Mutating a minibinder against a DNA methyltransferase

The target is a site-specific DNA-methyltransferase (adenine-specific) from Pseudomonadota.

Target sequence: MGNNKAKLNAFHHRLAQLTFFDPACGCGNFLVIAYRELRQLELAILEKVHKKAQLLEIDTLIKLDVNQCYGIELEEFPAQIAQVALWLTDHQMNQQVSAMFGVYFVRIPLKTSATIVHANALQIDWRNVCPHASFIMAIRLLLAKIFAIYNKMQI

Starting binder sequence: DSKAEKIYKKMEKLVKENFANPEEKEAKLDKLADQLDKLYDEAKSEKDKKAIQRVQLEAYILLKDYALNN

The predicted pose of the binder on its target:
């Protein structure tokens, strides 16, 4: 018999290994949407697997991080906004984790951050920005596949 | 036209097609995207790499719009 917890934990680990790359990220709107959706999925997994284990160390539960996000933006100010927007999204999700498990979980921004490069995307090799970038492995097609797998696990 | 532009045209047509199974459409789009990545990696000159990357950017925008609307 397949163990739902074991399958969910393996799926959670695979999510933490993904990279999300937007070579024209602007102020980060698409990266923010993708990261928020994945962190919400992570929270749903944690609730299903660990609901009764409220004494677990929080740093071993949260595996997704803004450092999975990579972007290129031509203009400096939008690039700076994208970095801040992703950090704020991470902070908001960590507040939801804290509320769910009755703990305090925060990240220190200097310790981990998204990689948003102020550059012309047509002038650089994208793999210098995101080491594992396939051009399309970035965001929505992979996310749709991920959500389909998760939804099948719920049955 | 160039190989990269031909791949983009296939992606553009495919995005508009109706599929009973969206997983099949997305798999075909993903394969075409992999072909673009391969062309970039195999290009020998910076001029060719830049030309392919412009197509990659257009294709990325096409797929991002598809993902946001579906």
């Amino acid at each position: 018999m397949g163990n739902n917890k074991a399958k969910l934990n393996a799926f959670h680990h695979r999510l933490a290994q993904l990279t999300f790359f937007d070579p024209a990220c602007g102020c980060g709107n698409f990266l923010v949407i993708a990261y928020r959706e994945l962190r919400q999925l992570e929270l749903a997994i944690l609730e299903k697997v660990h609901k009764k284990a409220q004494l677990l160390e929080i740093d071993t539960l949260i595996k997704l991080d803004v450092n999975q996000c990579y972007g290129i933006e031509l203009e400096e100010f939008p690039a700076q906004i994208a970095q801040v927007a992703l950090w704020l999204t991470d902070h908001q999700m960590n507040q939801q984790v804290s509320a769910m498990f009755g703990v305090y979980f925060v990240r220190i921004p200097l310790k981990t951050s998204a990689t948003i490069v102020h550059a012309n995307a047509l002038q650089i090799d994208w793999r210098n920005v995101c080491p594992h970038a396939s051009f399309i492995m970035a965001i929505r097609l992979l996310l749709a596949k991920i959500f389909a797998i998760y939804n099948k696990m719920q049955i | 036209d160039s190989k990269a532009e031909k791949i983009y045209k296939k992606m553009e047509k495919l995005v508009k097609e109706n599929f009973a199974n969206p997983e099949e459409k997305e798999a075909k789009l993903d394969k075409l995207a992999d072909q673009l990545d391969k062309l970039y990696d195999e290009a020998k000159s910076e001029k060719d790499k830049k030309a392919i990357q412009r197509v990659q950017l257009e294709a990325y925008i096409l797929l991002k719009d598809y993902a946001l609307n579906n």

All structures and changes in binding described here are computed predictions, not measurements.

Problem: Binder L57 rests against target P23, L122 and W126, and binder A59 against target F135. Is L57N+A59F predicted to be favourable or unfavourable for binding?

Solution: Unfavourable, so the starting design remains the baseline, the best design so far. The variant has no reliable modelled pose. Asparagine may be too polar for that greasy patch, or phenylalanine too large for an alanine's space.

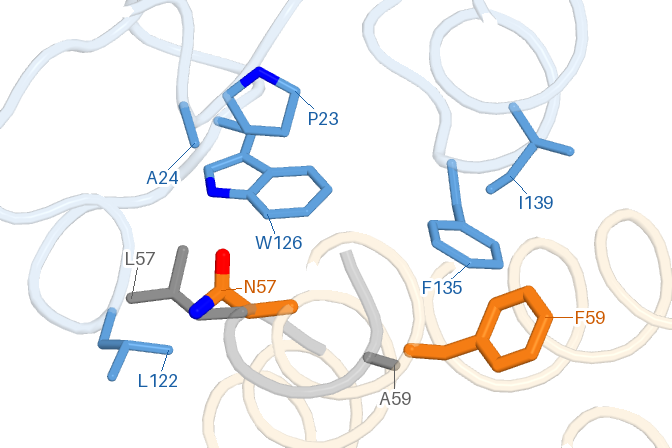
L57N+A59F near target P23, L122, W126 and F135, with old side chains gray, new ones orange and target residues blue. Each close-up shows one of several predicted models, with close polar atoms joined by dashes; the text follows the consensus of the predictions, so the two can differ.

Problem: Binder D37 touches target F135 and hydrogen-bonds to its backbone. Is the D37H variant predicted to bind more strongly or more weakly than the baseline?

Solution: Neither; it is about on par and is not kept. Histidine still touches target F135, but the hydrogen bond disappears, as does binder Q56's contact with that residue. The bond appears dispensable.

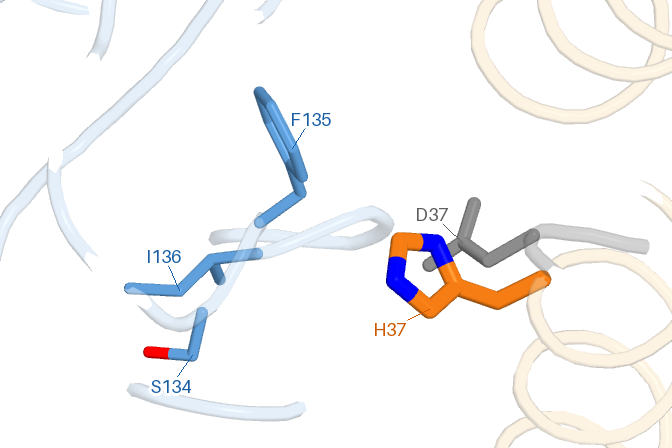
D37H beside target S134, F135 and I136.

Problem: Binder L29 and K50 only graze target L141 and L122, respectively, while binder L57 sits on target P23, L122 and W126. Does L29M+K50Y+L57F gain or lose predicted affinity?

Solution: Neither; predicted affinity is roughly conserved, and the baseline stands. Binder M29 reaches target L143, binder Y50 meets target Q123 and I124, and binder F57 covers target A24, A121, L122 and W126. The patch seems to accept a larger hydrophobic residue, though the mutations could be offsetting one another.

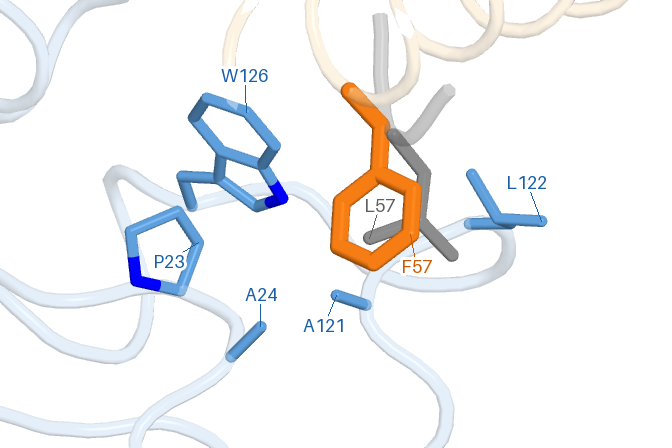
L57F among target P23, A24, A121, L122 and W126.

Problem: Binder L63 brushes target L141. Binder K64 forms a salt bridge with target D22, hydrogen-bonds to the backbone of target A24 and leans on target F30. Is L63I+K64F expected to help or harm binding?

Solution: It is predicted to harm binding greatly, and the variant cannot be placed with confidence. Phenylalanine can make neither of lysine's polar interactions, a likely cause, although L63I may contribute.

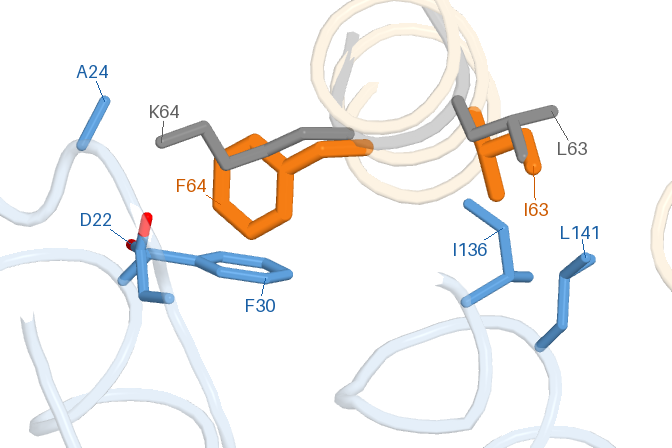
L63I+K64F overlaid on the baseline pose, near target D22, A24, F30, I136 and L141.

Problem: Binder A33 touches target F135, binder L57 contacts target P23, L122 and W126, and binder A67 lies against target R140, hydrogen-bonding to it through the backbone. Is A33Y+L57I+A67E a stronger or weaker predicted binder than the baseline?

Solution: Weaker, with no dependable pose to inspect. Replacing two alanines with larger residues could crowd the interface, and isoleucine may fit differently from leucine, but the blame cannot be assigned.

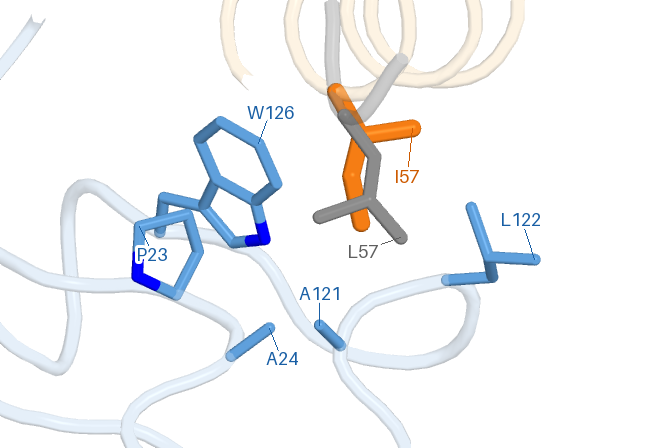
L57I with target P23, A24, A121, L122 and W126.

Problem: Binder E26 touches target L141. Binder Y60 hydrogen-bonds to target D22 and lies against target D22, P23 and F135. Does E26D+Y60H raise or lower computed affinity?

Solution: It raises computed affinity and becomes the baseline. Binder D26 keeps the contact with target L141 and adds a salt bridge to target R140. Binder H60 still bonds to target D22 and touches target P23, though neither it nor binder D37 now packs against target F135. The shorter acid may be better placed, or the smaller ring may fit more easily; neither mutation is tested alone.

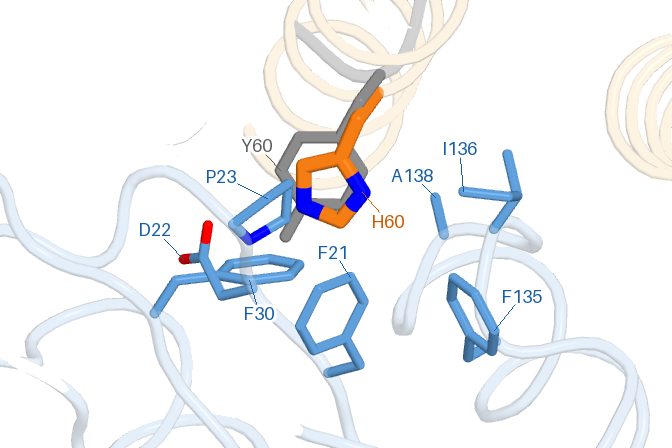
Y60H amid target F21, D22, P23, F30 and F135.

Problem: Binder L57 nestles against target P23, L122 and W126. Is L57I on its own favourable or unfavourable for predicted binding?

Solution: Unfavourable. Isoleucine retains target L122 and W126 but loses target P23. Binder D26's salt bridge also goes, along with binder Q53's hydrogen bond to target A121. Isoleucine is as large as leucine but branches closer to the backbone, so shape probably matters here as well as greasiness.

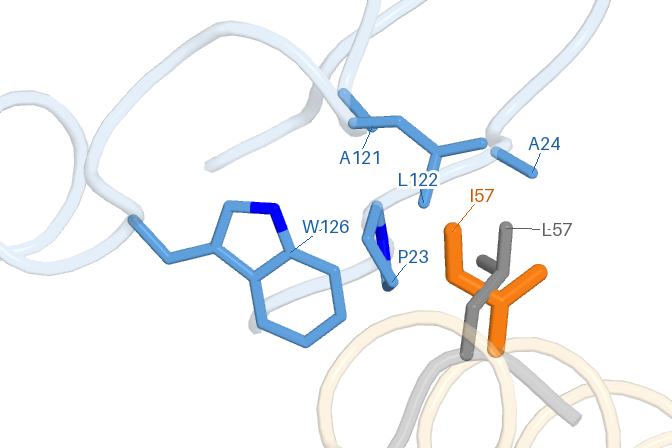
L57I beside target P23, A121, L122 and W126.

Problem: Binder A33 now only skims target I136 and M137, while binder L57 still meets target P23, L122 and W126. Is A33I+L57Q expected to bind more strongly or more weakly than the baseline?

Solution: Far more weakly, and no trustworthy pose emerges. As with L57N, a polar amide replaces a leucine that faces hydrophobic residues. That is a plausible cause, but both variants carry a second mutation that could share responsibility.

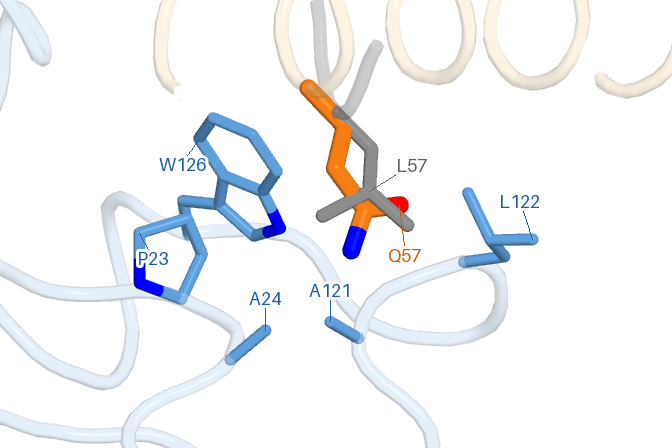
L57Q near target P23, A24, A121, L122 and W126.

Problem: Binder Q56 contacts target W126 and I136. Does Q56R gain or lose modelled affinity?

Solution: It gains modelled affinity and is carried forward. Arginine stays on target W126 and leaves target I136, while binder Q53 picks up packing with target L122, and binder K64 with target D22. Arginine's flat, positive tip often pairs well with a tryptophan ring, which may help its neighbours settle here.

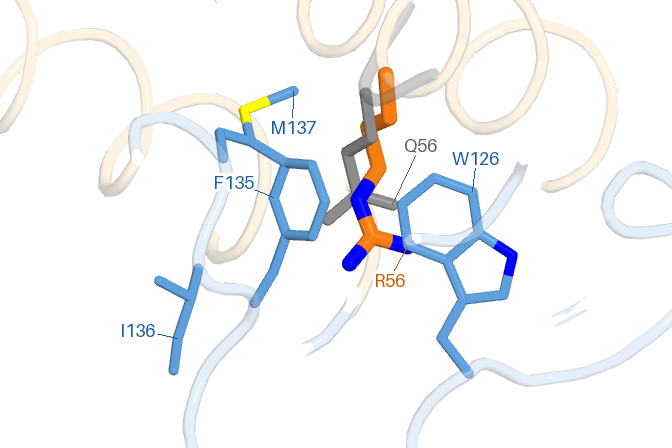
Q56R alongside target W126, F135, I136 and M137.

Problem: Binder D37 touches target F135 and bonds to its backbone, binder D41 forms a salt bridge with target R127, and binder R56 lies on target W126. Do the predictions favour or disfavour D37M+D41N+R56M?

Solution: They disfavour it. Binder M56 still meets target W126, but binder M37 and N41 hardly reach the target, and the packing gained with Q56R vanishes. Binder Y40 makes new contacts with target D125 and R127, yet binder K49 also comes close to that arginine. Trading a salt bridge for neighbouring positive charges may hurt, as may giving up binder R56.

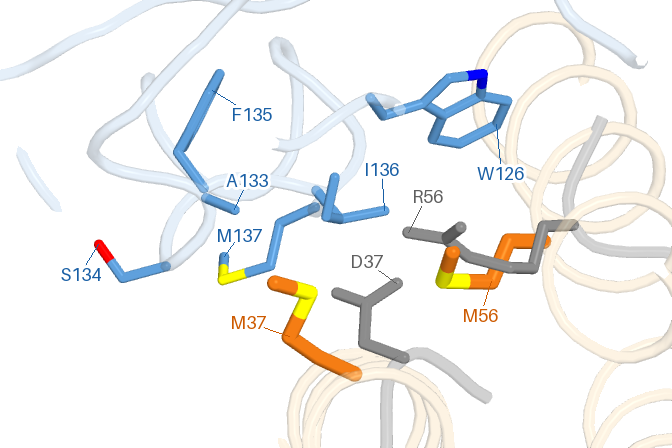
D37M+R56M near target W126, A133, F135 and I136.

Problem: Binder K64 packs against target D22 and F30, pairs with the aspartate's charge and bonds to the backbone of target A24. Is K64L a stronger or weaker predicted binder than the baseline?

Solution: Much weaker, with no reliable placement on the target. This single mutation isolates the lysine's importance. Leucine, like phenylalanine earlier, offers hydrophobic surface but no charge or side-chain hydrogen bond, suggesting that the site depends on lysine's charged tip.

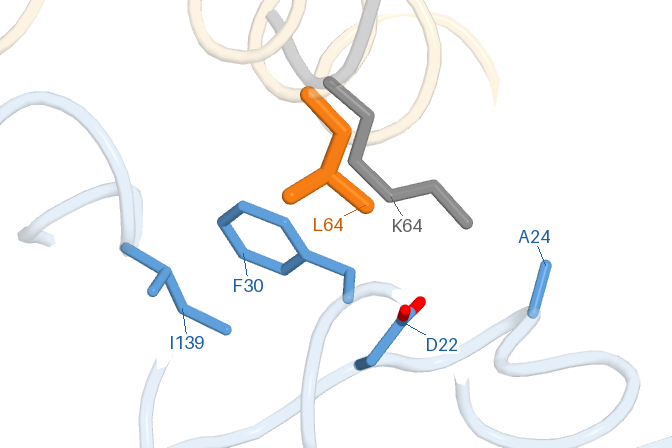
K64L with target D22, A24, F30 and I139.

Problem: Binder E12, in the first helix, and binder N21, in a loop, make no lasting contact with the target. Does E12Q+N21D increase or decrease predicted affinity?

Solution: Neither; predicted affinity is about the same, and the baseline stays. Neither new residue engages the target. Binder D26 and Y66 both lose their interactions with target R140, which hints that this salt bridge is not essential.

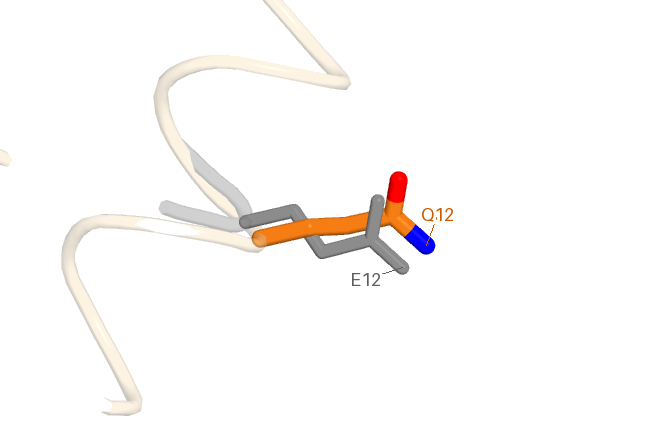
E12Q, with no target residue close enough to draw.

Problem: Binder Q53 hydrogen-bonds to the backbone of target A121 and I124 and rests on target L122 and W126. Is Q53M computed to be favourable or unfavourable for binding?

Solution: Strongly unfavourable. Methionine preserves the packing but cannot make those hydrogen bonds, and the pose shifts. Binder A33 gains contact with target F135, while binder D37, Y66 and A67 lose interactions with target F135, R140 and F30, respectively. Glutamine's amide, which can both donate and accept hydrogen bonds, probably holds the binder in register.

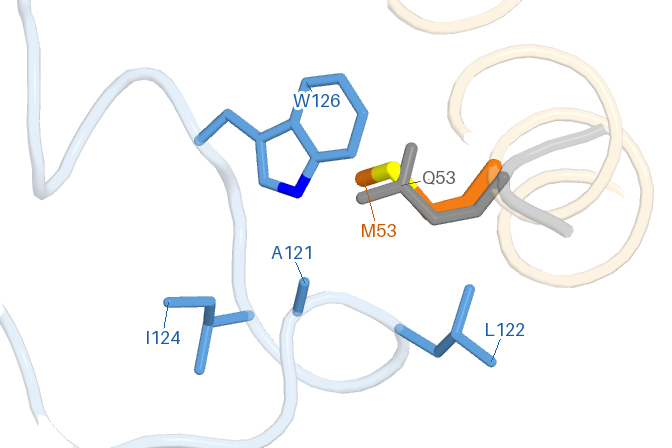
Q53M among target A121, L122, I124 and W126.

Problem: Binder S2, in the first helix, and binder A20, in a loop, have no stable partner on the target. Is S2T+A20P predicted to be stronger or weaker than the baseline?

Solution: Neither; it is roughly level and is not adopted. The new residues also stay off the interface, which probably explains the lack of effect.

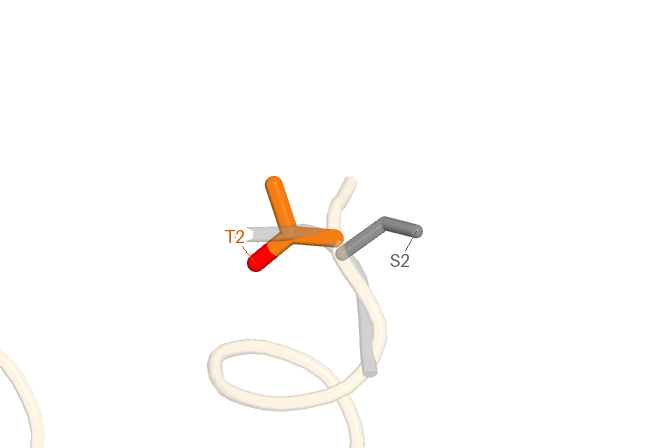
S2T, with no target residue near enough to show.

Problem: Binder N18 in a loop, P22 in the second helix and I61 in the third all lack consistent target contacts. Does N18D+P22L+I61L gain or lose predicted affinity?

Solution: It gains predicted affinity and becomes the baseline. The mutated residues' contacts do not explain this, since only binder L61 even grazes the target, at A24. Elsewhere, binder D26 and L29 gain contact with target M137, and binder A27 with target L141, while binder D37's hydrogen bond and some packing by binder Y66 and A67 go. Leucine generally suits helices better than proline or isoleucine, so the helices may settle differently, but no single mutation can take the credit.

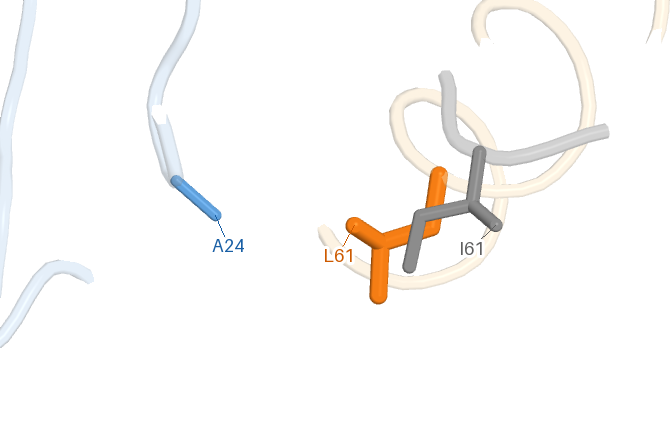
I61L beside target A24.

Problem: Binder Y66 now lies against target M137. Is Y66F expected to be good or bad for binding?

Solution: Bad, by the prediction. The ring contacts target L141 instead. Binder A67 and N70 gain interactions with target R140, but binder D26 loses target M137 and R140, and binder A27 loses target L141. Tyrosine's hydroxyl may help orient the ring, although it shows no hydrogen bond to the target.

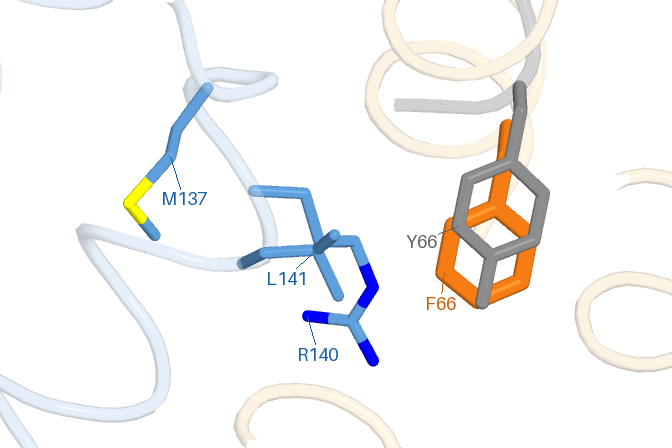
Y66F near target M137, R140 and L141.

Problem: Binder L68, late in the third helix, rests on target F30. Is L68R a stronger or weaker modelled binder than the baseline?

Solution: Weaker. Arginine finds no steady partner, and binder A27 loses contact with target L141. The likely cost is the missing hydrophobic contact with target F30, so an aromatic neighbour alone does not guarantee a good site for arginine.

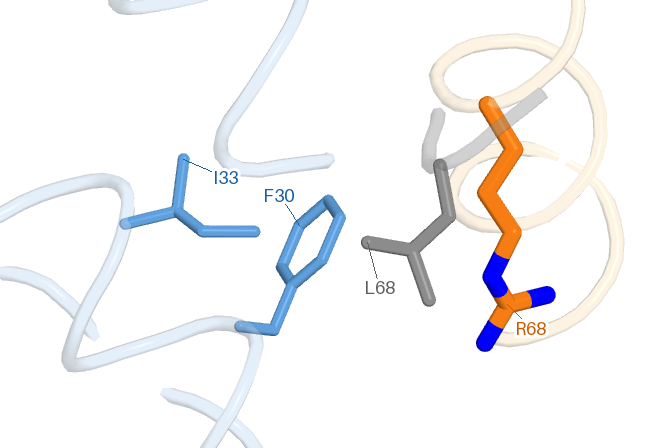
L68R beside target F30 and I33.

The best design overall carries N18D+P22L+E26D+Q56R+Y60H+I61L. It is predicted to bind far better than the start, with a confidently modelled interface.

Final binder sequence: DSKAEKIYKKMEKLVKEDFANLEEKDAKLDKLADQLDKLYDEAKSEKDKKAIQRVRLEAHLLLKDYALNN

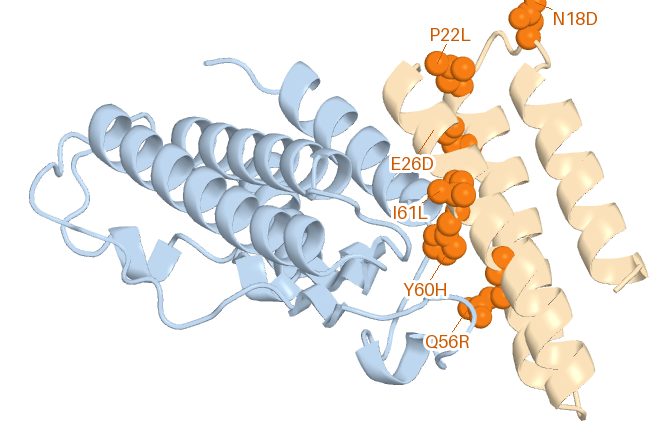
The final complex, with the target pale blue, the binder pale orange and side chains that differ from the start as orange spheres.

The predictions favour a binder whose third helix combines polar anchors with well-fitted hydrophobic contacts. Binder Q53 supplies an amide for the backbone of target A121 and I124, and binder K64 supplies a positive charge for target D22 and a hydrogen bond to target A24. Between them, binder L57 fits target P23, L122 and W126, where phenylalanine also appears tolerable.

Around that core, the predictions prefer arginine at binder position 56 against target W126, tyrosine at binder position 66 against target M137, and leucine at binder position 68 against target F30. Binder H60 ends up among target F21, P23, W126 and F135, and binder D26 beside target M137, R140 and L141, though their benefit is seen only as a pair. Other residues of the binder's second helix add packing along target F135, M137, A138 and L141.

The predictions argue most strongly against replacing binder Q53 or K64 with hydrophobic residues. They also disfavour isoleucine, and probably polar amides, at binder position 57, removing binder Y66's hydroxyl, putting arginine in place of binder L68, and stripping the charges from binder positions 37, 41 and 56 together.